# Designing a nanobody against an Mth938-like domain-containing protein

The target was an Mth938-like domain-containing protein from Alphaproteobacteria.

Target sequence: MALDRSSPHLPRPALIDAYGDGGFRLGDLSHRGSIACLPDGVWAVPAATPDGIGEEVVALVLGSDPPVEILLIGTGLTPWTVPEALRTRLRENGIVVEAMTTGAAVRTWNMLLAERRRVGAVLIAVP

Starting nanobody, numbered sequentially along its chain: EVQLVESGGGVVQPGGSLRLSCAASGFTSSIYGMYWYRQAAGIERELIASIDEDDDTIYVDSVKGRFTISRDNSENTMYLQMNSLRAEDTGLYYCAKPKNWNFLGPVPARWMDYWGQGTLVTVSS

Here is the predicted structure of the unmutated complex.
């Protein structure tokens, strides 16, 4: 399913209140599956693993307004290394990328969003 | 069968210390958070501390700096080290666990799916 920037789950950024059960809770919203949390909204992401983060997800991140300066990749429960090509592409667009477990990424997202940083997060859901 | 069993409660003087344990059994994984709640007489259970799958911890202000939560995954056991105990710390201490969720902040007791039977802590002169 192609990502549609004009059809976000939320048309604004949100703090994450819970994660697990294959999804996320953000205020009154409960979502099953992976998400992208960006400065301009929250979208469903069709990737079940970090390797499934494809061009449509990258385009979503690169298209954020305000622009993303820090991208967190929440990798689920297992280690994952950001491919060099992806890291270079993001850096060329002014984005520093960090991979970590989904739990660590959720906590870092909430902290950086509360500090009004231009953070994005692509978060792989955990069971 | 999933079970949570608390131990380590007792009677202690103000300023004293206790270490509570919560032994978990029947879980297939330790990837979800574990939580300590306290119930004083006439009060609803309140969250006091939690620990998540990355050992990141949350404390309520009234215990911050005095209580330390920890976990031993090899023994499926969570601990609560309680130092500088005060009379207002008297109550039943429960460990609790949600089925499939990790929460980012204080949570009401209604979100927990599994509860221990509680261990009594009495702080008195």
């Amino acid at each position: 399913m192609a990502l549609d920037r004009s059809s976000p789950h939320l048309p604004r950024p949100a703090l994450i209140d819970a994660y697990g059960d294959g999804g996320f809770r953000l205020g009154d919203l409960s979502h099953r599956g992976s998400i992208a949390c960006l400065p301009d909204g929250v979208w469903a992401v069709p990737a079940a693993t970090p390797d499934g983060i494809g061009e449509e997800v990258v385009a979503l991140v690169l298209g954020s307004d305000p622009p993303v300066e820090i991208l967190l990749i929440g990798t689920g429960l297992t280690p994952w290394t950001v491919p060099e090509a992806l890291r270079t592409r993001l850096r060329e667009n002014g984005i520093v990328v960090e991979a970590m477990t989904t739990g660590a990424a959720v906590r870092t997202w909430n902290m950086l969003l509360a500090e009004r940083r231009r953070v994005g997060a692509v978060l792989i859901a955990v069971p | 069968e999933v079970q949570l069993v608390e131990s380590g409660g007792g009677v202690v003087q103000p300023g004293g210390s206790l270490r509570l344990s919560c032994a978990a059994s029947g879980f297939t994984s330790s990837i979800y958070g574990m939580y300590w709640y306290r119930q004083a007489a006439g009060i609803e259970r309140e969250l006091i501390a939690s620990i998540d799958e990355d050992d990141d911890t949350i404390y309520v202000d009234s215990v911050k700096g005095r209580f330390t939560i920890s976990r031993d995954n090899s023994e499926n056991t969570m601990y609560l080290q309680m130092n500088s105990l005060r009379a207002e710390d008297t109550g039943l201490y429960y460990c609790a666990k949600p089925k499939n969720w990790n929460f980012l902040g204080p949570v009401p007791a209604r979100w927990m799916d599994y509860w221990g039977q509680g261990t009594l802590v009495t702080v008195s002169s």

Nothing was measured in the laboratory; all structures and effects on binding are a model's predictions.

## CDR2 and the target's Y19 and R107

Design 1 introduced E53D/D56A into the starting nanobody. Binder E53 had lain against target Y19 and hydrogen-bonded to it, while binder D56 had formed a salt bridge with target R107. The pair was predicted to leave binding essentially unchanged, and the start remained the best design so far. The shorter D53 preserved both interactions with the tyrosine, and A56 still rested against the arginine. The lost salt bridge may have been dispensable because binder D52 and D54 also paired with that arginine.

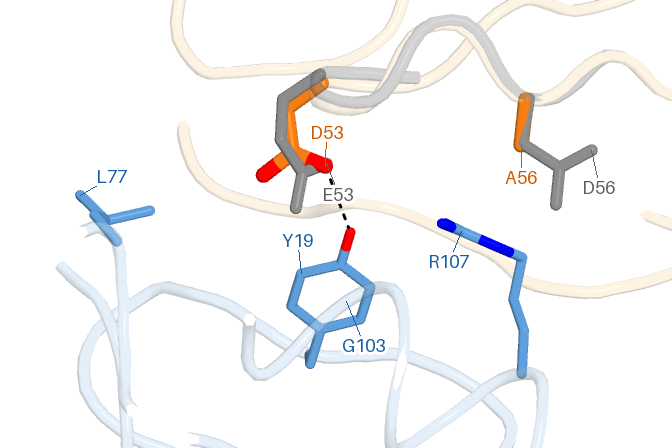
E53D/D56A near target Y19 and R107, with old side chains in gray, new ones in orange and target residues in blue. These views use one predicted model apiece and draw its polar contacts as dashes; the text goes by what most predictions agree on, which may be fewer bonds.

Design 2 combined I31T/E53S/D54E/W111L. Binder I31, E53 and W111 had touched target L77, Y19 and R25, respectively. Binder D54 had paired with target R107 and hydrogen-bonded to target T101 and the A104 backbone. The set was computed to be about neutral and was not kept. Binder S53 and E54 retained the bonds to target Y19 and T101, but E54 traded its other interactions for contact with target G103. Binder T31 and L111 had no lasting partners, and Y32 let go of target P127, while binder L104 reached target I16. The new packing may have offset the losses.

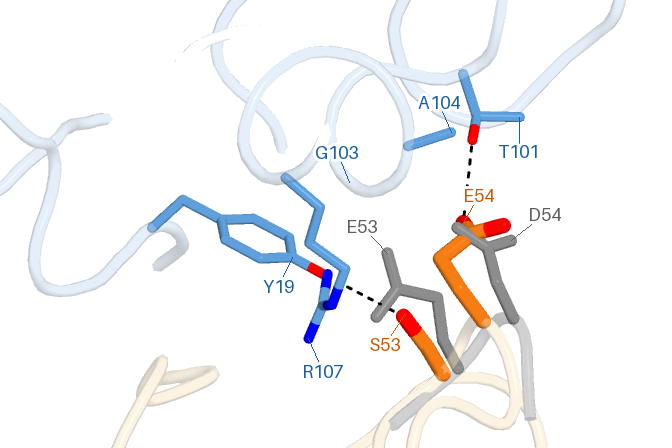
D54E and E53S with target Y19, T101, G103, A104 and R107.

Design 3 carried D52Y/D54F/L104T/W111Y, replacing two partners of target R107 and the tryptophan beside target R25. Binder L104 had nestled among target D17, A18, Y19, V106 and R107, its backbone bonded to that of D17. Predicted binding hardly moved, and the starting sequence stood. Binder Y52 and F54 leaned on target R107 and T101, Y111 found no stable partner, and binder N100 lost its backbone bond to target D21. Binder T104 kept the backbone pairing and added hydrogen bonds to target N110 and the I16 and D17 backbones. These bonds, available to a hydroxyl group but not to a leucine side chain, perhaps compensated for the missing salt bridges.

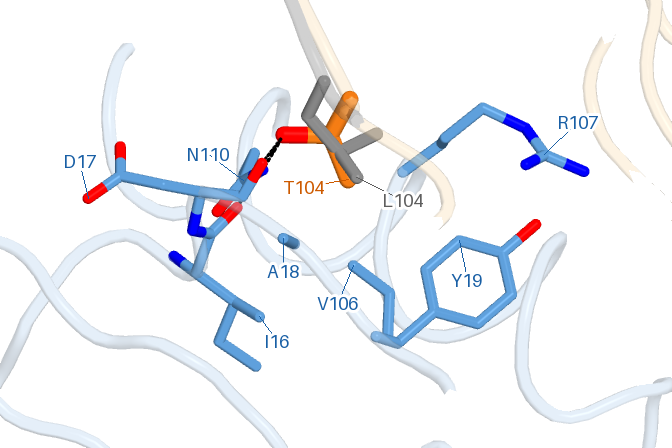
L104T among target I16, D17, Y19, V106 and N110.

## CDR3 along the target's strand

Design 4 tested W101K/F103H. Binder W101 had spread across target A18, Y19, G20, D21, G23, F24 and R25, and binder F103 had rested on target A18. The mutations were predicted to weaken binding greatly and were discarded. The nanobody could not be placed reliably, so its new contacts were unknown. Glycines leave the target's backbone exposed to a broad, flat ring, and a flexible, charged lysine was plausibly a poor substitute, although F103H may also have contributed.

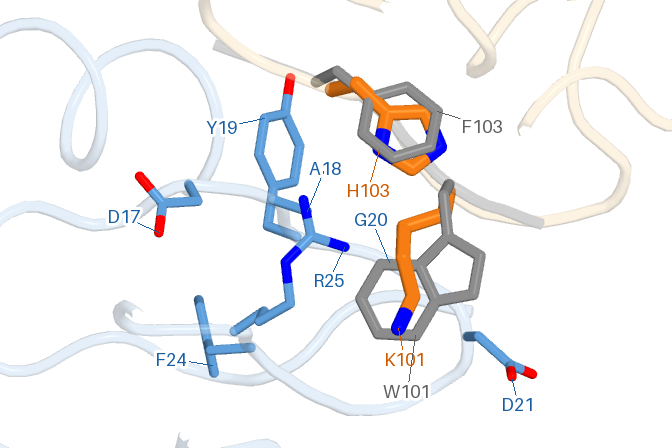
W101K/F103H beside target A18, Y19, G20, D21 and R25.

Design 5 made the neighboring changes N102D/F103Y. Binder N102 had lain against target Y19, the two joined backbone to backbone, while binder F103 covered target A18. This pair was computed to be strongly unfavorable and was dropped. No trustworthy arrangement of the complex emerged. A new negative charge near the target's D17 and D21, or a hydroxyl in a tight space, could have been responsible, but the two effects could not be separated.

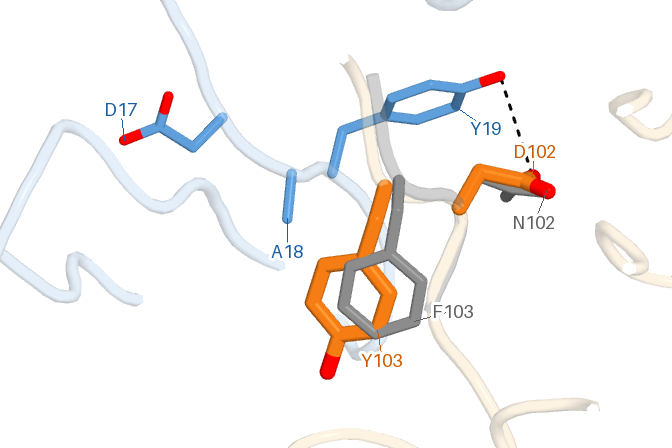
N102D/F103Y with target D17, A18 and Y19.

## The target's arginines, R25 and R107

Design 6 joined D56A/W111E. Binder D56 had been salt-bridged to target R107, and binder W111 had lain against target R25. The combination was predicted to stabilize the complex, and it became the best design so far, with both mutations carried forward. Binder A56 stayed in contact with target R107, and binder E111 formed a salt bridge with target R25. Since D56A had been part of a neutral pair in design 1, the new charge pairing was the likelier explanation, though W111E was not tested alone.

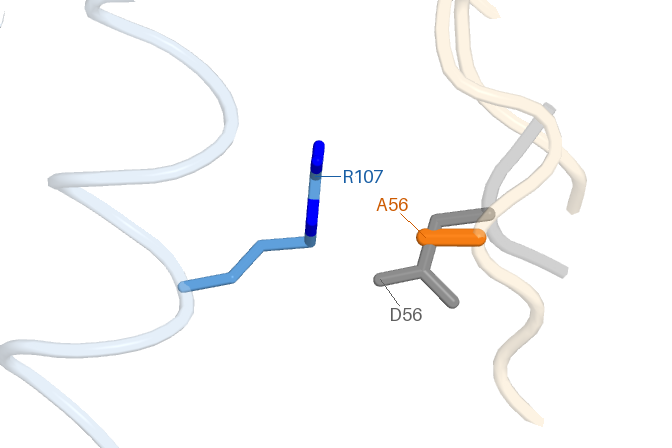
D56A beside target R107.

## The CDR3 tip and neighboring loops

Design 7 added W101F/F103E to design 6. Binder W101 had covered the target's turn and flanking strands between A18 and R25, and binder F103 had touched target A18. The changes were predicted to destabilize the complex severely and were rejected. The model gave no dependable binding geometry. Keeping an aromatic ring at 101 was not enough here, perhaps because phenylalanine covers less surface, or because glutamate suits the target's nonpolar alanine poorly.

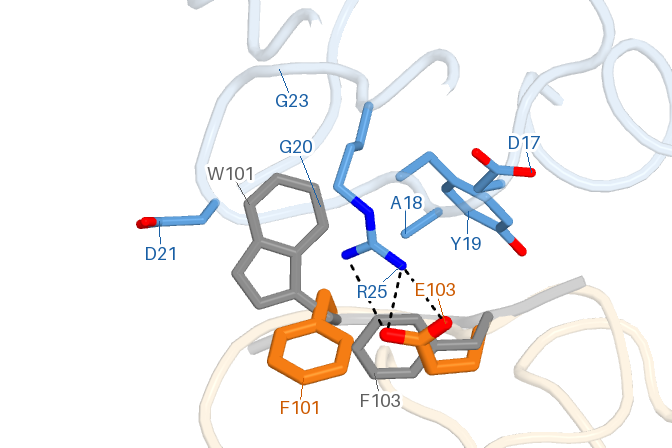
W101F/F103E near target D17, A18, G20, D21 and R25.

Design 8 carried I31T/Y32N/W101G/N102Y. Binder I31 had grazed target L77 and P127, and binder Y32 had contacted P127 and bonded to its backbone. Binder W101 and N102 had held the target's turn and Y19. The result was computed to be highly unfavorable, leaving design 6 in place. Binder T31 now touched target L77 and V126 and bonded to the P127 backbone, while binder N32 disengaged. Binder Y102 preserved the interactions with target Y19, but G101 only brushed the surface, and binder N100 lost its backbone bond to target D21. Removal of the tryptophan's broad packing seemed the most probable cause.

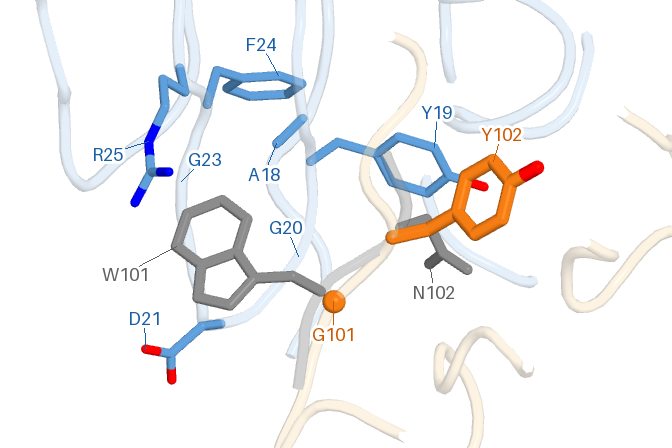
W101G and N102Y with target Y19, G20, D21, F24 and R25.

Design 9 placed W101P/F103Q at the two aromatic positions that had covered the target's turn and A18. It was predicted to weaken binding sharply and was set aside. No reliable contacts could be assigned. Proline restricts the backbone and glutamine is polar, so the loop may have lost both its shape and its nonpolar face.

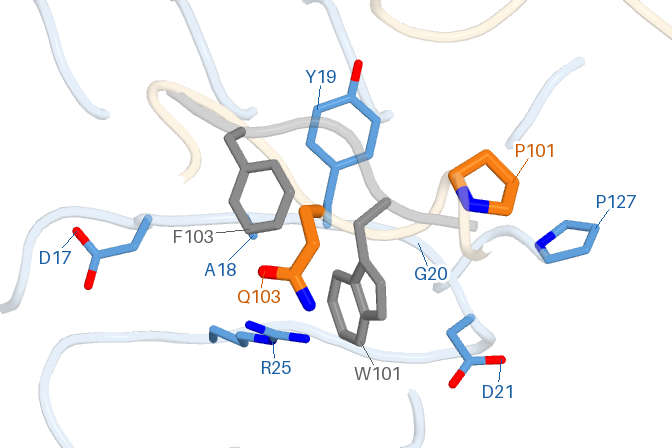
W101P/F103Q laid onto the earlier design's pose, with target A18, Y19, G20, D21 and R25.

Design 10 combined E53W/N102I/F103R/L104R. Binder E53 and N102 had hydrogen-bonded to target Y19, binder F103 had touched target A18, and binder L104 had sat between the target's strand and its helical V106 and R107. The set was computed to be very unfavorable and was not adopted. The nanobody's position became uncertain. Putting arginines into nonpolar positions near target R107 could have caused crowding and repulsion, although no single mutation could be blamed.

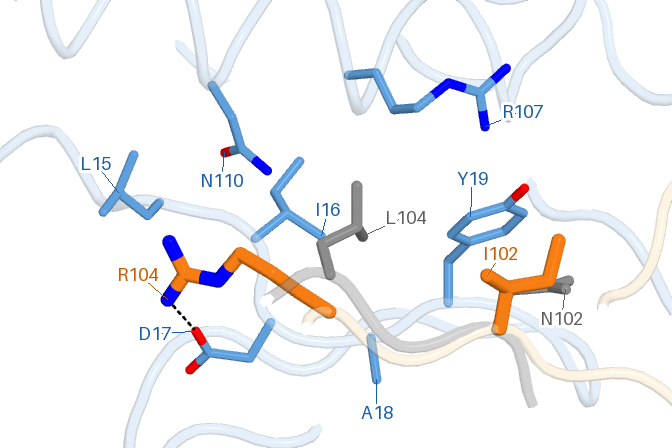
L104R and N102I near target I16, D17, Y19, R107 and N110.

Design 11 introduced I31T/N102H. Binder I31 had made only glancing contact with target L77 and P127, and binder N102 had lain along target Y19. The pair was predicted to strengthen binding, and both mutations entered the best design so far. Binder H102 kept the backbone bond and packing with the tyrosine, T31 had no persistent contact, and D54 lost its hydrogen bond to target T101. A histidine ring might fit well against a tyrosine, but the contacts did not explain the gain.

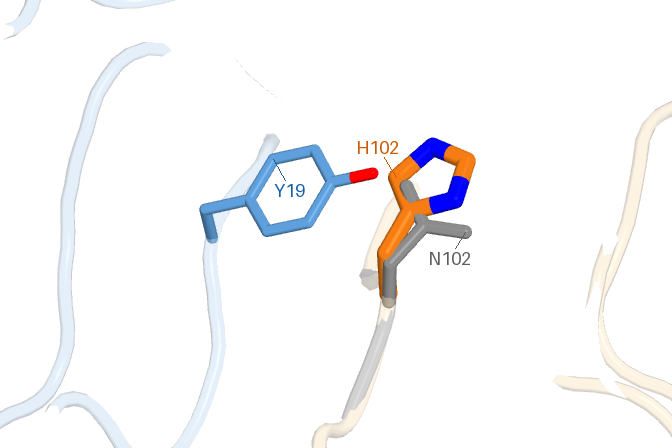
N102H beside target Y19.

## Charged contacts and the interface rim

Design 12 applied D52N/D54N/W101M/E111S to design 11. Binder D52 had skimmed target R107, binder D54 and E111 had formed salt bridges with target R107 and R25, and binder W101 had covered the turn. These mutations were predicted to destabilize the complex and were not retained. Both salt bridges disappeared, and binder M101 reached only target A18, Y19 and G20. Lost charge pairing and a smaller packing surface may each have played a part.

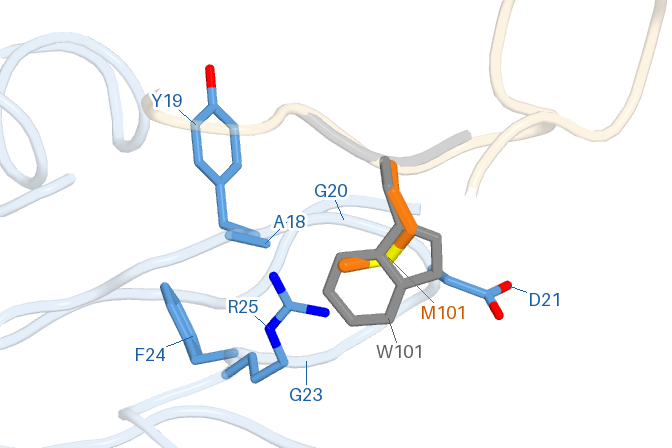
W101M with target A18, Y19, G20, D21, F24 and R25.

Design 13 tested E53S/I58N. Binder E53 had by now only lightly touched target Y19 and R107, and binder I58 had no regular contact with the target. The pair was computed to be unfavorable, so design 11 stood. Binder S53 grazed target Y19, and binder N58 remained unengaged. These small differences offered no clear explanation, though replacing the isoleucine might have disturbed the nanobody's own packing.

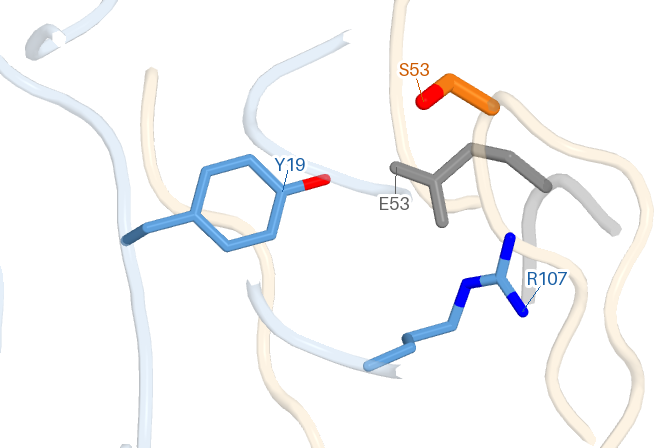
E53S near target Y19 and R107.

Design 14 carried Y32N/G33A/E53S/P106I. Of the binder residues replaced, only E53 had any consistent contact, a faint one with target Y19 and R107. Together the mutations were predicted to strengthen binding, and all were kept in the new best design so far. Binder S53 brushed target Y19 and L77, and the other new residues had no lasting partners. However, binder D52 and H102 each gained a hydrogen bond to target Y19. The benefit may therefore have been indirect, through a shift in the loops. E53S had also appeared in neutral and unfavorable sets and could not be given the credit.

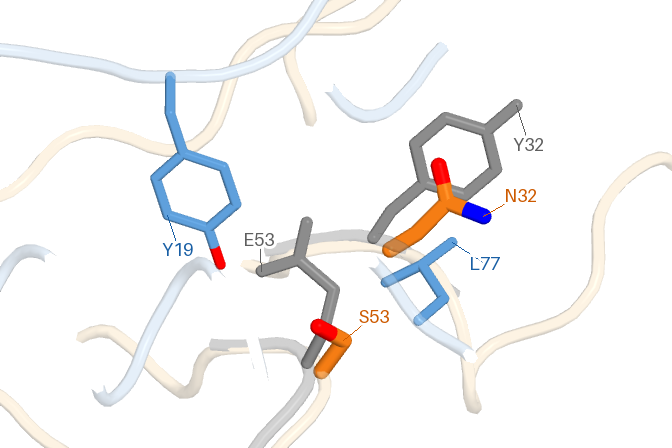
E53S and Y32N with target Y19 and L77, the old binder laid onto the new pose.

Design 15 introduced D52F/W101H/L104R/E111R into design 14. Binder D52 had engaged target Y19 and R107, binder W101 had covered the turn, L104 had bridged strand and helix, and E111 had paired with target R25. The set was predicted to weaken binding drastically and was rejected. No credible bound structure resulted. Arginines placed near the target's R107 and R25 were plausibly repelled, and the smaller ring at 101 may have added to the cost.

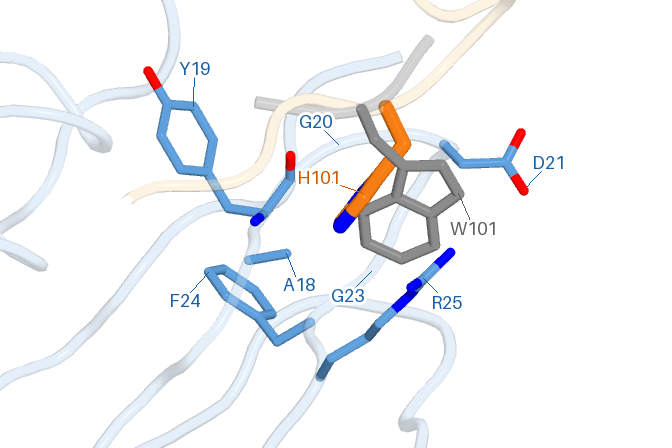
W101H laid onto the earlier design's pose, with target A18, Y19, G20, D21 and R25.

## The whole interface

Design 14 was the best overall, carrying I31T/Y32N/G33A/E53S/D56A/N102H/P106I/W111E. Together these mutations were predicted to strengthen binding greatly over the start, and the interface was modelled with confidence.

Final nanobody: EVQLVESGGGVVQPGGSLRLSCAASGFTSSTNAMYWYRQAAGIERELIASIDSDDATIYVDSVKGRFTISRDNSENTMYLQMNSLRAEDTGLYYCAKPKNWHFLGIVPAREMDYWGQGTLVTVSS

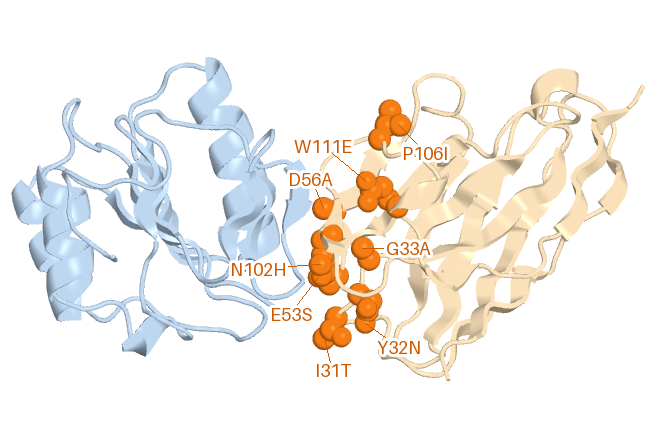
The final complex, with the target in pale blue, the binder in pale orange and side chains that differ from the start as orange spheres.

The predictions favored a CDR3 that follows the target's strand, with backbone bonds from binder positions 102 and 104 to target Y19 and D17. Its preferred side chains were tryptophan at 101 over the glycine-rich turn, histidine at 102 beside target Y19, phenylalanine at 103 on target A18, and leucine at 104 between strand and helix, where threonine was tolerated in one combination. Around this core, they favored acidic binder residues facing the target's arginines: E111 for R25, and D52 and D54 for R107. Small side chains sufficed at binder positions 53 and 56.

The predictions argued against replacing binder W101 or F103 and against arginine at 104. Every design with such a change was computed to be unfavorable, although each carried other mutations as well.